Client: The target is a LuxR family two-component transcriptional regulator from Actinomycetota.

Target sequence: MTVRVVIADDHPVFLDGLRLLLDTAPGIEVVGTAADGAQLLEVAGRTAVDVVVADLDMPGLDGAAAARALLANRSDVAVLVLTMHDDDTSVRRALAAGARGYVLKGAAPGSIVRAVHAVAEGDTVLNGDVGARVLRAAADARGGAGTTAPPPGLASLTVREAEVLELVAQGLGNHAIAGRLHLSVKTVQNRVSDLLAKTGAASRAELVARARDAGMGGRA

Starting minibinder: MSIEQEHDKKLMKKYLKAVKKYKDEGKLELAIRMIDFINEQMKGKMDKDYEKELKKLYKEYKKLLKKQ

This is the structural model for those sequences.
């Protein structure tokens, strides 16, 4: 099934580049583009669209307000936010607007494509440093015993598996990950093995590549 | 060659075409910005032949922009 996408961003080079990326990707068709929130509402309102990929921080018209207005009338549409911002305020604004995904613009092309597919299927996607921060904040609030939604953009990962995967994507070894997360090395080893099995990755190197493609480990 | 590598090659061809289209339309600044975008998006995934072509175009377009 082809996912129909509308892209919204006020930067013409990014818009062109993202359009080419998504039109080249299997199972995705870009059916419209918008340079601001008003254009987004018009294009999405007159076009059969499954996913809106938008920068909610567009100048002039508040893209978050446009996303809220769209979702108020179109529960069948998923909003995936692509933005340069990774601060808590920007994340909360996107979630409050009803975004189903939040990915940094610096994410690898493959991770953007996978995020589009994941949100079209009803998953929540939080990639890169944003996902790790959300997961750590939840774990800290509960005293380290986390219960969370499945990790973004990858098959059925637990919150704890996503924490490990984020650090794997940053290039940390198992001992460093164990130290960072206050886990035993054996626990980290087991979670990496589970990640390989769940993702179908043949190696740790392939797991890193897929995680980075999904927007993890995107530290600049 | 993996399916991902085939898509990367197809994407790179389209990206280079877009760069040259901006240049042909006289939009040298956008062509240069597109090269910068491609280098960032395809970091570590680009064949050396494409890297060399982008560096060549970048230098050429920078020189042309200075003439304007």
């Amino acid at each position: 099934m082809t996912v129909r996408v509308v892209i919204a961003d006020d930067h013409p080079v990014f818009l062109d580049g993202l359009r080419l990326l998504l039109d080249t990707a299997p199972g995705i068709e870009v059916v419209g583009t918008a340079a601001d929130g008003a254009q987004l509402l018009e294009v999405a309102g007159r076009t059969a669209v499954d996913v809106v990929v938008a920068d909610l921080d567009m100048p002039g018209l508040d893209g978050a307000a446009a996303a809220r207005a769209l979702l108020a009338n179109r529960s069948d549409v998923a909003v995936l936010v692509l933005t340069m911002h990774d601060d808590d305020t920007s994340v909360r604004r996107a979630l409050a607007a009803g975004a189903r995904g939040y990915v940094l613009k610096g994410a690898a092309p493959g991770s953007i494509v996978r995020a589009v597919h994941a949100v079209a299927e009803g998953d929540t996607v939080l990639n890169g440093d944003v996902g790790a921060r959300v997961l750590r904040a939840a774990a800290d609030a509960r005293g380290g015993a986390g219960t969370t939604a499945p990790p973004p953009g990858l098959a059925s990962l637990t919150v704890r598996e996503a924490e490990v995967l984020e650090l794997v994507a940053q290039g940390l070894g198992n001992h460093a990950i164990a130290g960072r997360l206050h886990l035993s090395v054996k626990t980290v080893q087991n979670r990496v093995s589970d990640l390989l099995a769940k993702t179908g990755a043949a190696s740790r190197a392939e797991l890193v590549a897929r995680a980075r493609d999904a927007g993890m480990g995107g530290r600049a | 060659m993996s399916i991902e590598q085939e898509h990367d090659k197809k994407l790179m061809k389209k990206y280079l075409k877009a760069v040259k289209k901006y240049k042909d339309e006289g939009k040298l600044e956008l062509a240069i910005r597109m090269i910068d975008f491609i280098n960032e998006q395809m970091k570590g995934k680009m064949d050396k032949d494409y890297e060399k072509e982008l560096k060549k175009l970048y230098k050429e377009y920078k020189k042309l922009l200075k003439k304007q």

Consultant: All structures and binding effects here are computed predictions, which only experiments could confirm.

Client: What happens with p.Lys10Ser in the binder's first helix and p.Arg33Val in its second?

Consultant: The variant ranks far lower than the start, which remains the current lead. Lys10 only grazes target Thr24, as Arg33 does target Val13, yet the swaps leave no reliable binding pose. Such light contacts don't explain the drop.

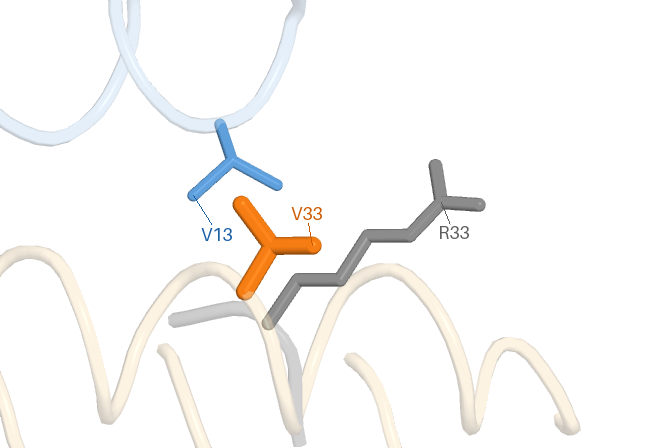
The p.Arg33Val swap beside target Val13, with the old side chain gray, the new one orange and target residues blue. In every panel, a dashed line is a polar contact in that particular model; a bond that most other predictions lack is treated as absent in the text.

Client: What about p.Tyr22Ile, in the first helix?

Consultant: Predicted affinity is far lower, and no convincing complex emerges. Tyr22 hydrogen-bonds to target Asp16. Isoleucine has no hydroxyl to offer that carboxylate, so the swap may remove a polar anchor.

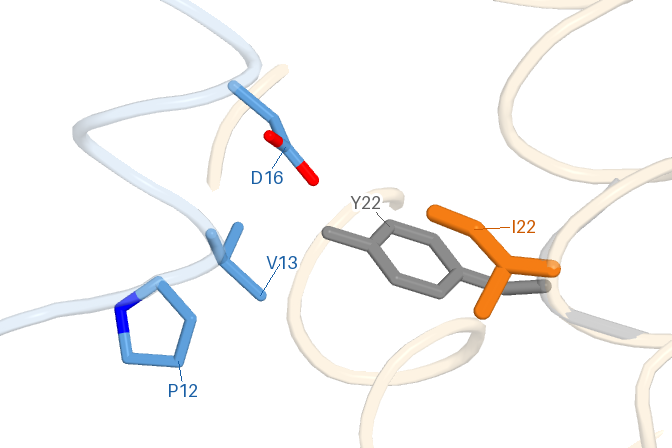
The p.Tyr22Ile swap, overlaid on the earlier pose, near target Pro12, Val13 and Asp16.

Client: And p.Met34Phe, in the second helix?

Consultant: It ranks higher and becomes the current lead. Methionine rests against target Val13, while phenylalanine also reaches Asp16 and Gly17. Glycine leaves the target's backbone exposed, which probably suits a flat ring. Elsewhere, binder Glu4 gains a salt bridge to target Arg114 and binder His7 engages target Leu21, though binder Leu30 leaves target Val13.

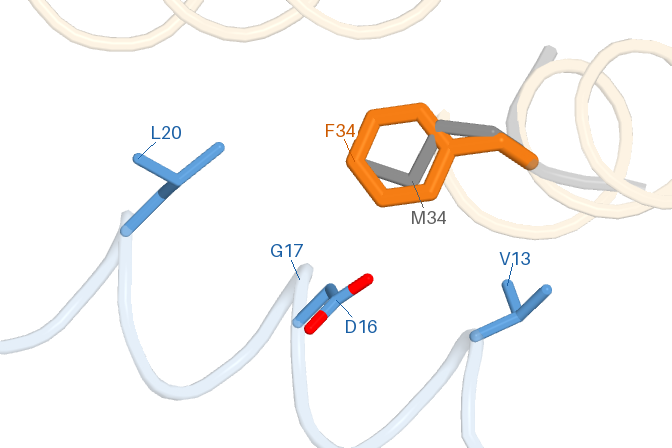
The p.Met34Phe swap with target Val13, Asp16, Gly17 and Leu20.

Client: How do p.His7Phe and p.Tyr15Met fare, both in the first helix?

Consultant: Together they rank lower. Phe7 reaches target Pro109 and Val113 but forfeits histidine's hydrogen bonds to the backbone of target Leu21 and Ala25. Tyr15 lies against target Gly17 and Leu20, hydrogen-bonding to the glycine's backbone, whereas methionine only brushes them. Either loss could matter.

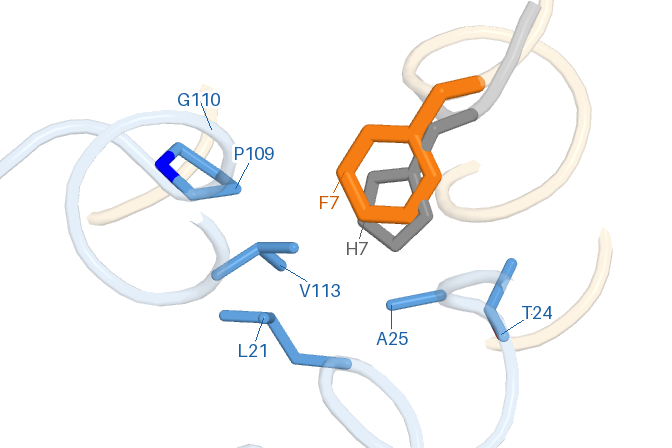
The p.His7Phe swap near target Leu21, Thr24, Ala25, Pro109 and Val113.

Client: What of p.Phe34Ala with p.Gln41Asn, in the second helix?

Consultant: This variant ranks far lower, with no dependable pose. Alanine removes the ring covering target Val13, Asp16 and Gly17. Gln41 touches target Leu21 and hydrogen-bonds to the backbone of target Ala107, which the shorter asparagine may not reach. The two effects can't be separated here.

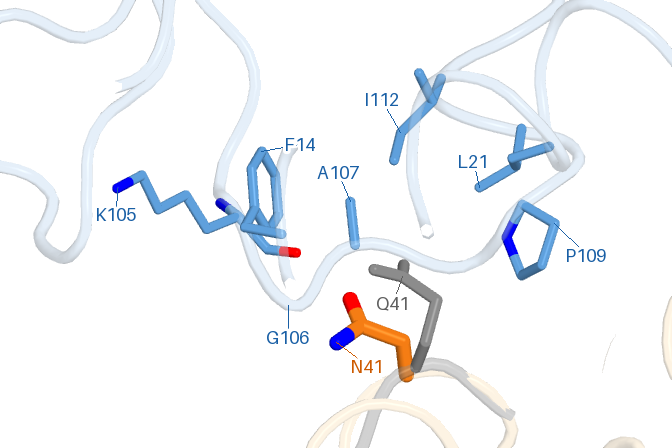
The p.Gln41Asn swap, overlaid on the earlier pose, near target Leu21, Lys105 and Ala107.

Client: And p.Glu4Asp, early in the first helix?

Consultant: Predicted affinity is much lower, and the binder's placement becomes uncertain. Aspartate keeps the charge but is one carbon shorter, perhaps too short for Glu4's salt bridge to target Arg114. That alone may not explain so large a fall.

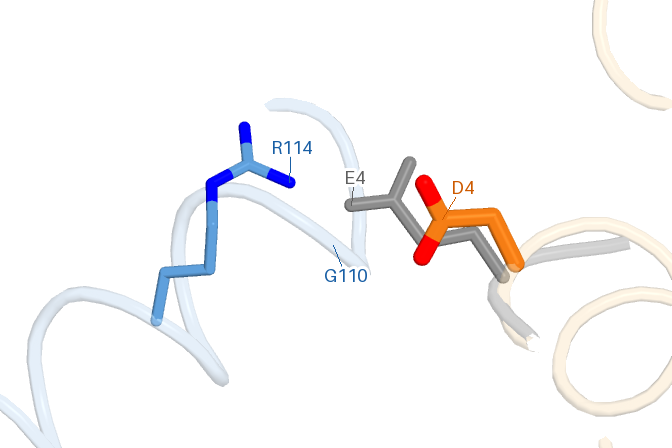
The p.Glu4Asp swap, overlaid on the earlier pose, near target Gly110 and Arg114.

Client: Suppose p.Arg33Glu comes with p.Gln41Phe?

Consultant: The pair ranks higher, and both swaps join the current lead. Glu33 sits against target Val13 as arginine does. Phe41 gives up glutamine's backbone hydrogen bond but nestles among target Leu21, Pro109 and Ile112, a nonpolar patch that plausibly suits a ring. Neither swap earns sole credit from this comparison. The gain comes despite binder Glu4 losing its salt bridge and binder His7 releasing target Leu21.

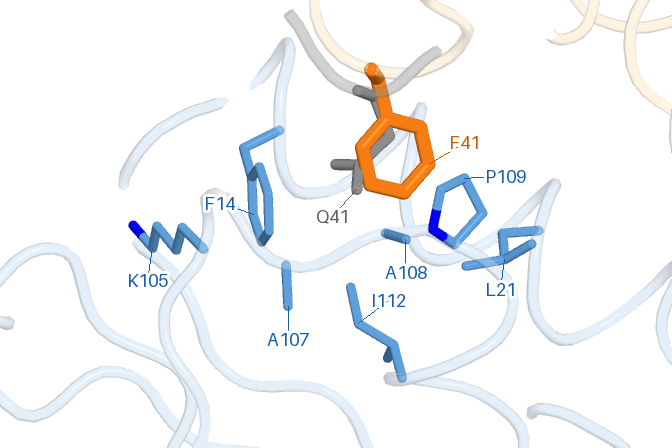
The p.Gln41Phe swap among target Leu21, Ala107, Pro109 and Ile112.

Client: What about p.His7Phe with p.Ala18Gln, in the first helix?

Consultant: Predicted affinity is higher, making this the current lead. His7 by now leans on target Pro26, whereas Phe7 covers target Leu21, Thr24 and Ala25. Gln18 settles against target Leu20, which alanine hardly reaches. Binder Lys14 gains a hydrogen bond to target Thr24, while binder Leu11 leaves target Leu20 and Thr24. Replacing histidine may cost less with its hydrogen bonds already gone, but either swap could drive the gain.

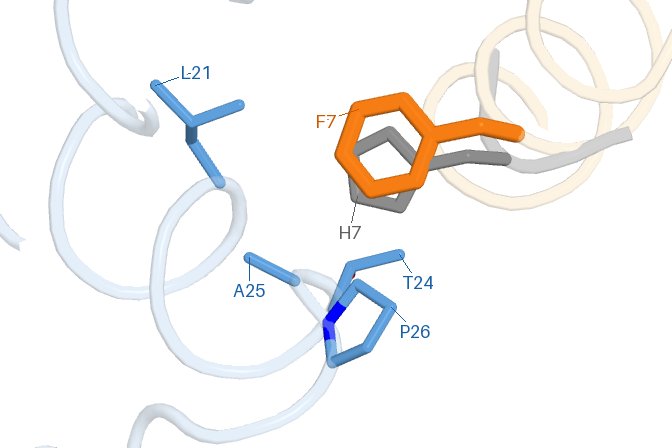
The p.His7Phe swap beside target Leu21, Thr24, Ala25 and Pro26.

Client: And p.Lys14His, in the first helix, with p.Phe34Ile?

Consultant: That ranks far lower and yields no trustworthy pose. Histidine may fall short of Lys14's hydrogen bond to target Thr24, and branched isoleucine may fit poorly where Phe34 lies over target Val13, Asp16 and Gly17.

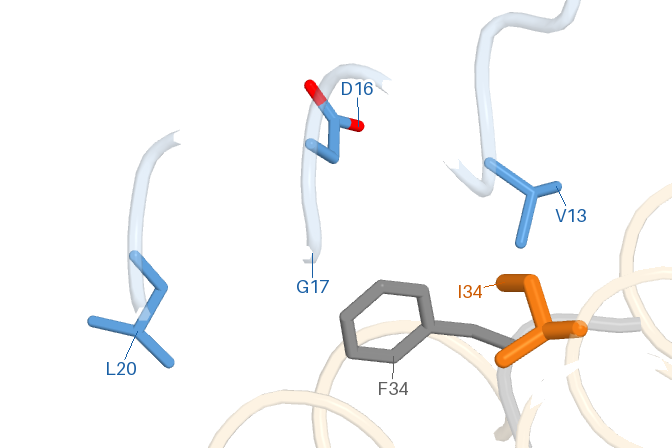
The p.Phe34Ile swap with target Val13, Asp16, Gly17 and Leu20.

Client: What does p.Phe41Lys do?

Consultant: Predicted affinity is about unchanged, so Phe41 stays. Lysine keeps contact with target Pro109, loses Leu21 and Ile112, and hydrogen-bonds to the backbone of target Lys105 and Ala107. Polar bonds to this loop apparently offset the lost packing.

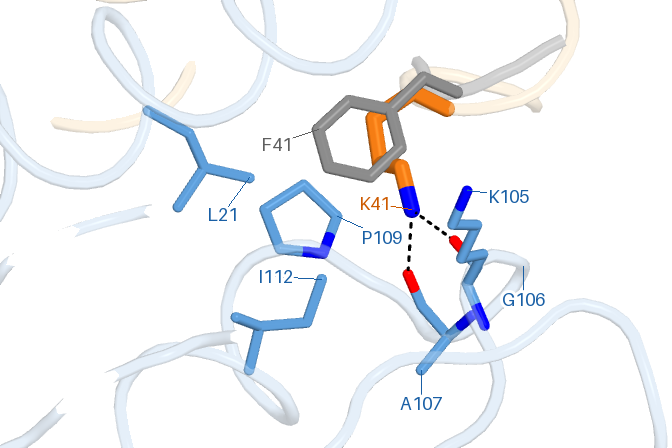
The p.Phe41Lys swap among target Leu21, Lys105, Ala107, Pro109 and Ile112.

Client: How about p.Phe7Ile with p.Tyr15His?

Consultant: The variant ranks lower. Ile7 meets target Pro26 instead of Leu21, Thr24 and Ala25. His15 keeps target Leu20 but loses both the packing and the hydrogen bond at Gly17. Both smaller side chains seem to cover this stretch less well, and the return of binder Glu4's salt bridge doesn't compensate.

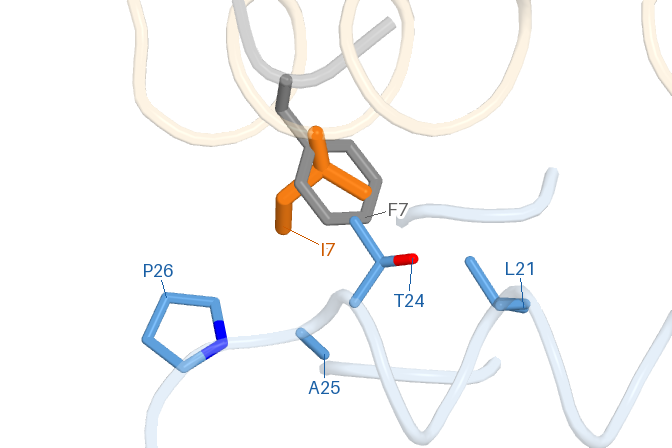
The p.Phe7Ile swap near target Leu21, Thr24, Ala25 and Pro26.

Client: And p.Tyr15Glu with p.Phe34Leu?

Consultant: Predicted affinity is far lower, with no credible docking. Both rings that lie on target Gly17 disappear, and glutamate would bring a negative charge near the target's nonpolar Leu20 and acidic Asp16. Either change could be responsible.

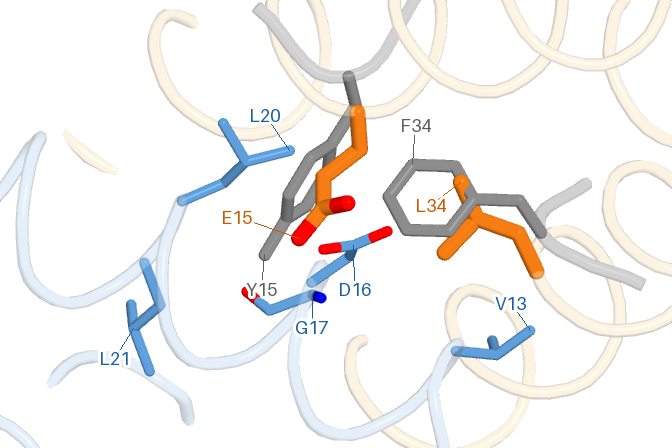
The p.Phe34Leu and p.Tyr15Glu swaps with target Val13, Asp16, Gly17, Leu20 and Leu21.

Client: What follows from p.Asp8Tyr and p.Gln18Lys, in the first helix?

Consultant: They rank about level with the current lead and aren't kept. Asp8 has no lasting partner, while Tyr8 reaches target Pro109. Lys18 retains glutamine's contact with target Leu20 and adds a salt bridge to target Asp16. Binder Lys45 loses target Pro109, possibly offsetting these additions.

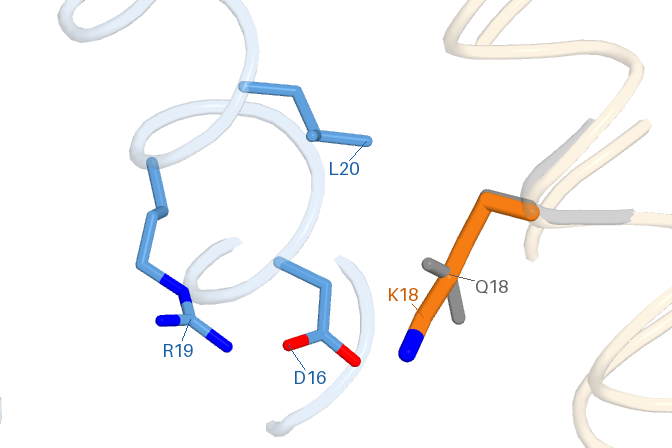
The p.Gln18Lys swap beside target Asp16, Arg19 and Leu20.

Client: And p.Lys14Arg with p.Phe34Ala?

Consultant: Predicted affinity stays about the same, and the current lead stands. Arginine preserves the hydrogen bond to target Thr24. Ala34 loses the ring's packing and merely skims target Val13, but binder Tyr22 now meets that valine, and binder Leu11 regains target Leu20 and Thr24. These shifts may make Phe34 dispensable in this setting.

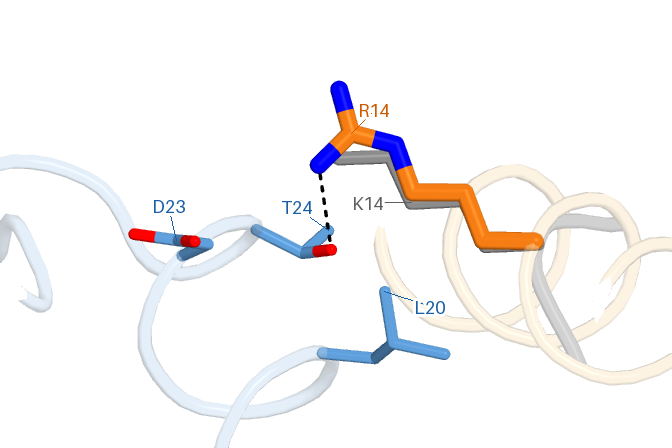
The p.Lys14Arg swap near target Leu20, Asp23 and Thr24.

Client: What about the reversal p.Glu33Arg?

Consultant: The ranking is essentially unchanged, so Glu33 remains. Arginine lacks glutamate's hydrogen bond to target His11 but still touches target Val13. Charge seems unimportant here, which suggests that Phe41 supplies the gain in their earlier pairing.

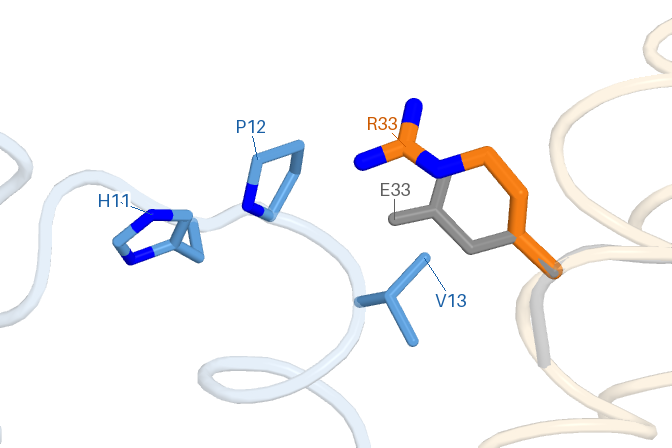
The p.Glu33Arg swap beside target His11, Pro12 and Val13.

Client: How does p.Lys14Trp with p.Phe41Ile compare?

Consultant: It ranks far lower. Trp14 loses the hydrogen bond to target Thr24 and only grazes that residue and Leu20. Ile41 keeps target Pro109 but loses Leu21 and Ile112, with no hydrogen bonds in exchange. Binder Phe7 also slips off target Leu21, so several losses probably combine.

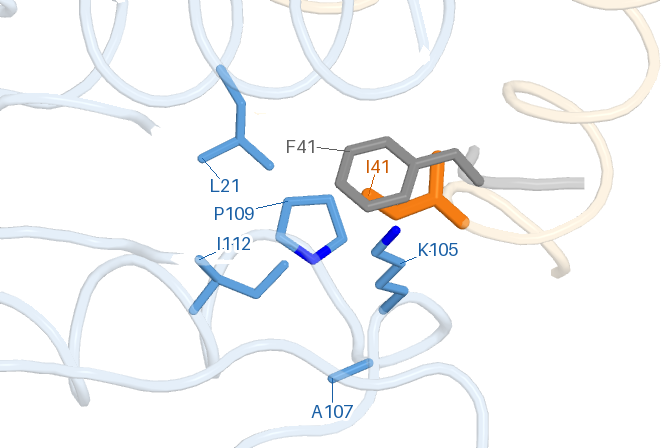
The p.Phe41Ile swap among target Leu21, Pro109 and Ile112.

Client: And p.Tyr15His with p.Phe37His, one in each helix?

Consultant: Predicted affinity is much lower. His15 again loses target Gly17 while keeping Leu20. His37 retains target Val13 and Gly17 but loses Phe14. Smaller, more polar rings probably suit this largely nonpolar surface poorly, though neither swap is isolated.

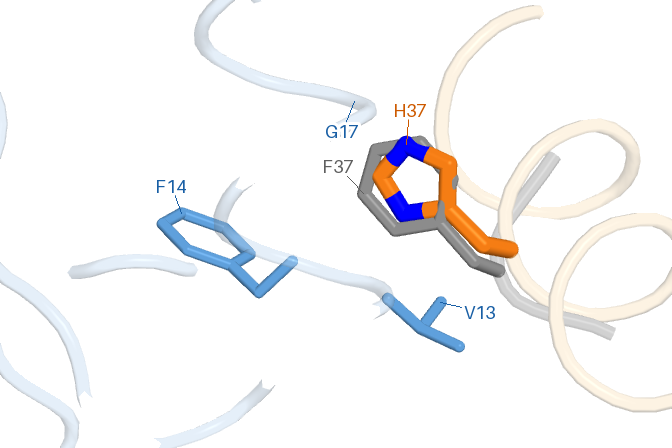
The p.Phe37His swap with target Val13, Phe14 and Gly17.

Client: Which design ranks highest overall?

Consultant: The one carrying p.His7Phe, p.Ala18Gln, p.Arg33Glu, p.Met34Phe and p.Gln41Phe. It ranks far higher than the start, with a confidently predicted interface.

Final sequence: MSIEQEFDKKLMKKYLKQVKKYKDEGKLELAIEFIDFINEFMKGKMDKDYEKELKKLYKEYKKLLKKQ

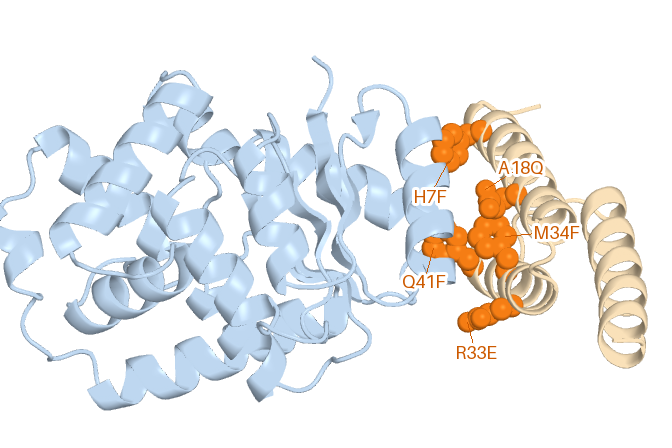
The final complex, with the target pale blue, the binder pale orange and side chains that differ from the start as orange spheres.

Client: So what does this target want from a binder?

Consultant: The predictions favor aromatic cover along the target helix from Val13 to Thr24. Binder Tyr15, Phe34 and Phe37 gather around target Gly17, while binder Phe7 covers target Leu21, Thr24 and Ala25. Phe34 improves on methionine, although alanine is tolerated there alongside binder Arg14.

At binder position 41, they favor either phenylalanine against target Leu21, Pro109 and Ile112, or lysine bonding to the loop's backbone. They also favor hydrogen-bond donors with reach: binder Tyr22 for target Asp16, and lysine or arginine at binder position 14 for target Thr24. Binder position 18 accepts glutamine or lysine against target Leu20, and position 33 takes either charge.

The clearest swaps to avoid are p.Tyr22Ile and p.Glu4Asp, each ranking far lower alone, though the final design lacks Glu4's salt bridge. Paired swaps argue more tentatively against replacing binder Tyr15 or Phe37, placing rings at 14, using isoleucine or leucine at 34, or shortening 41 to isoleucine or asparagine. Extra contacts alone don't guarantee higher predicted affinity.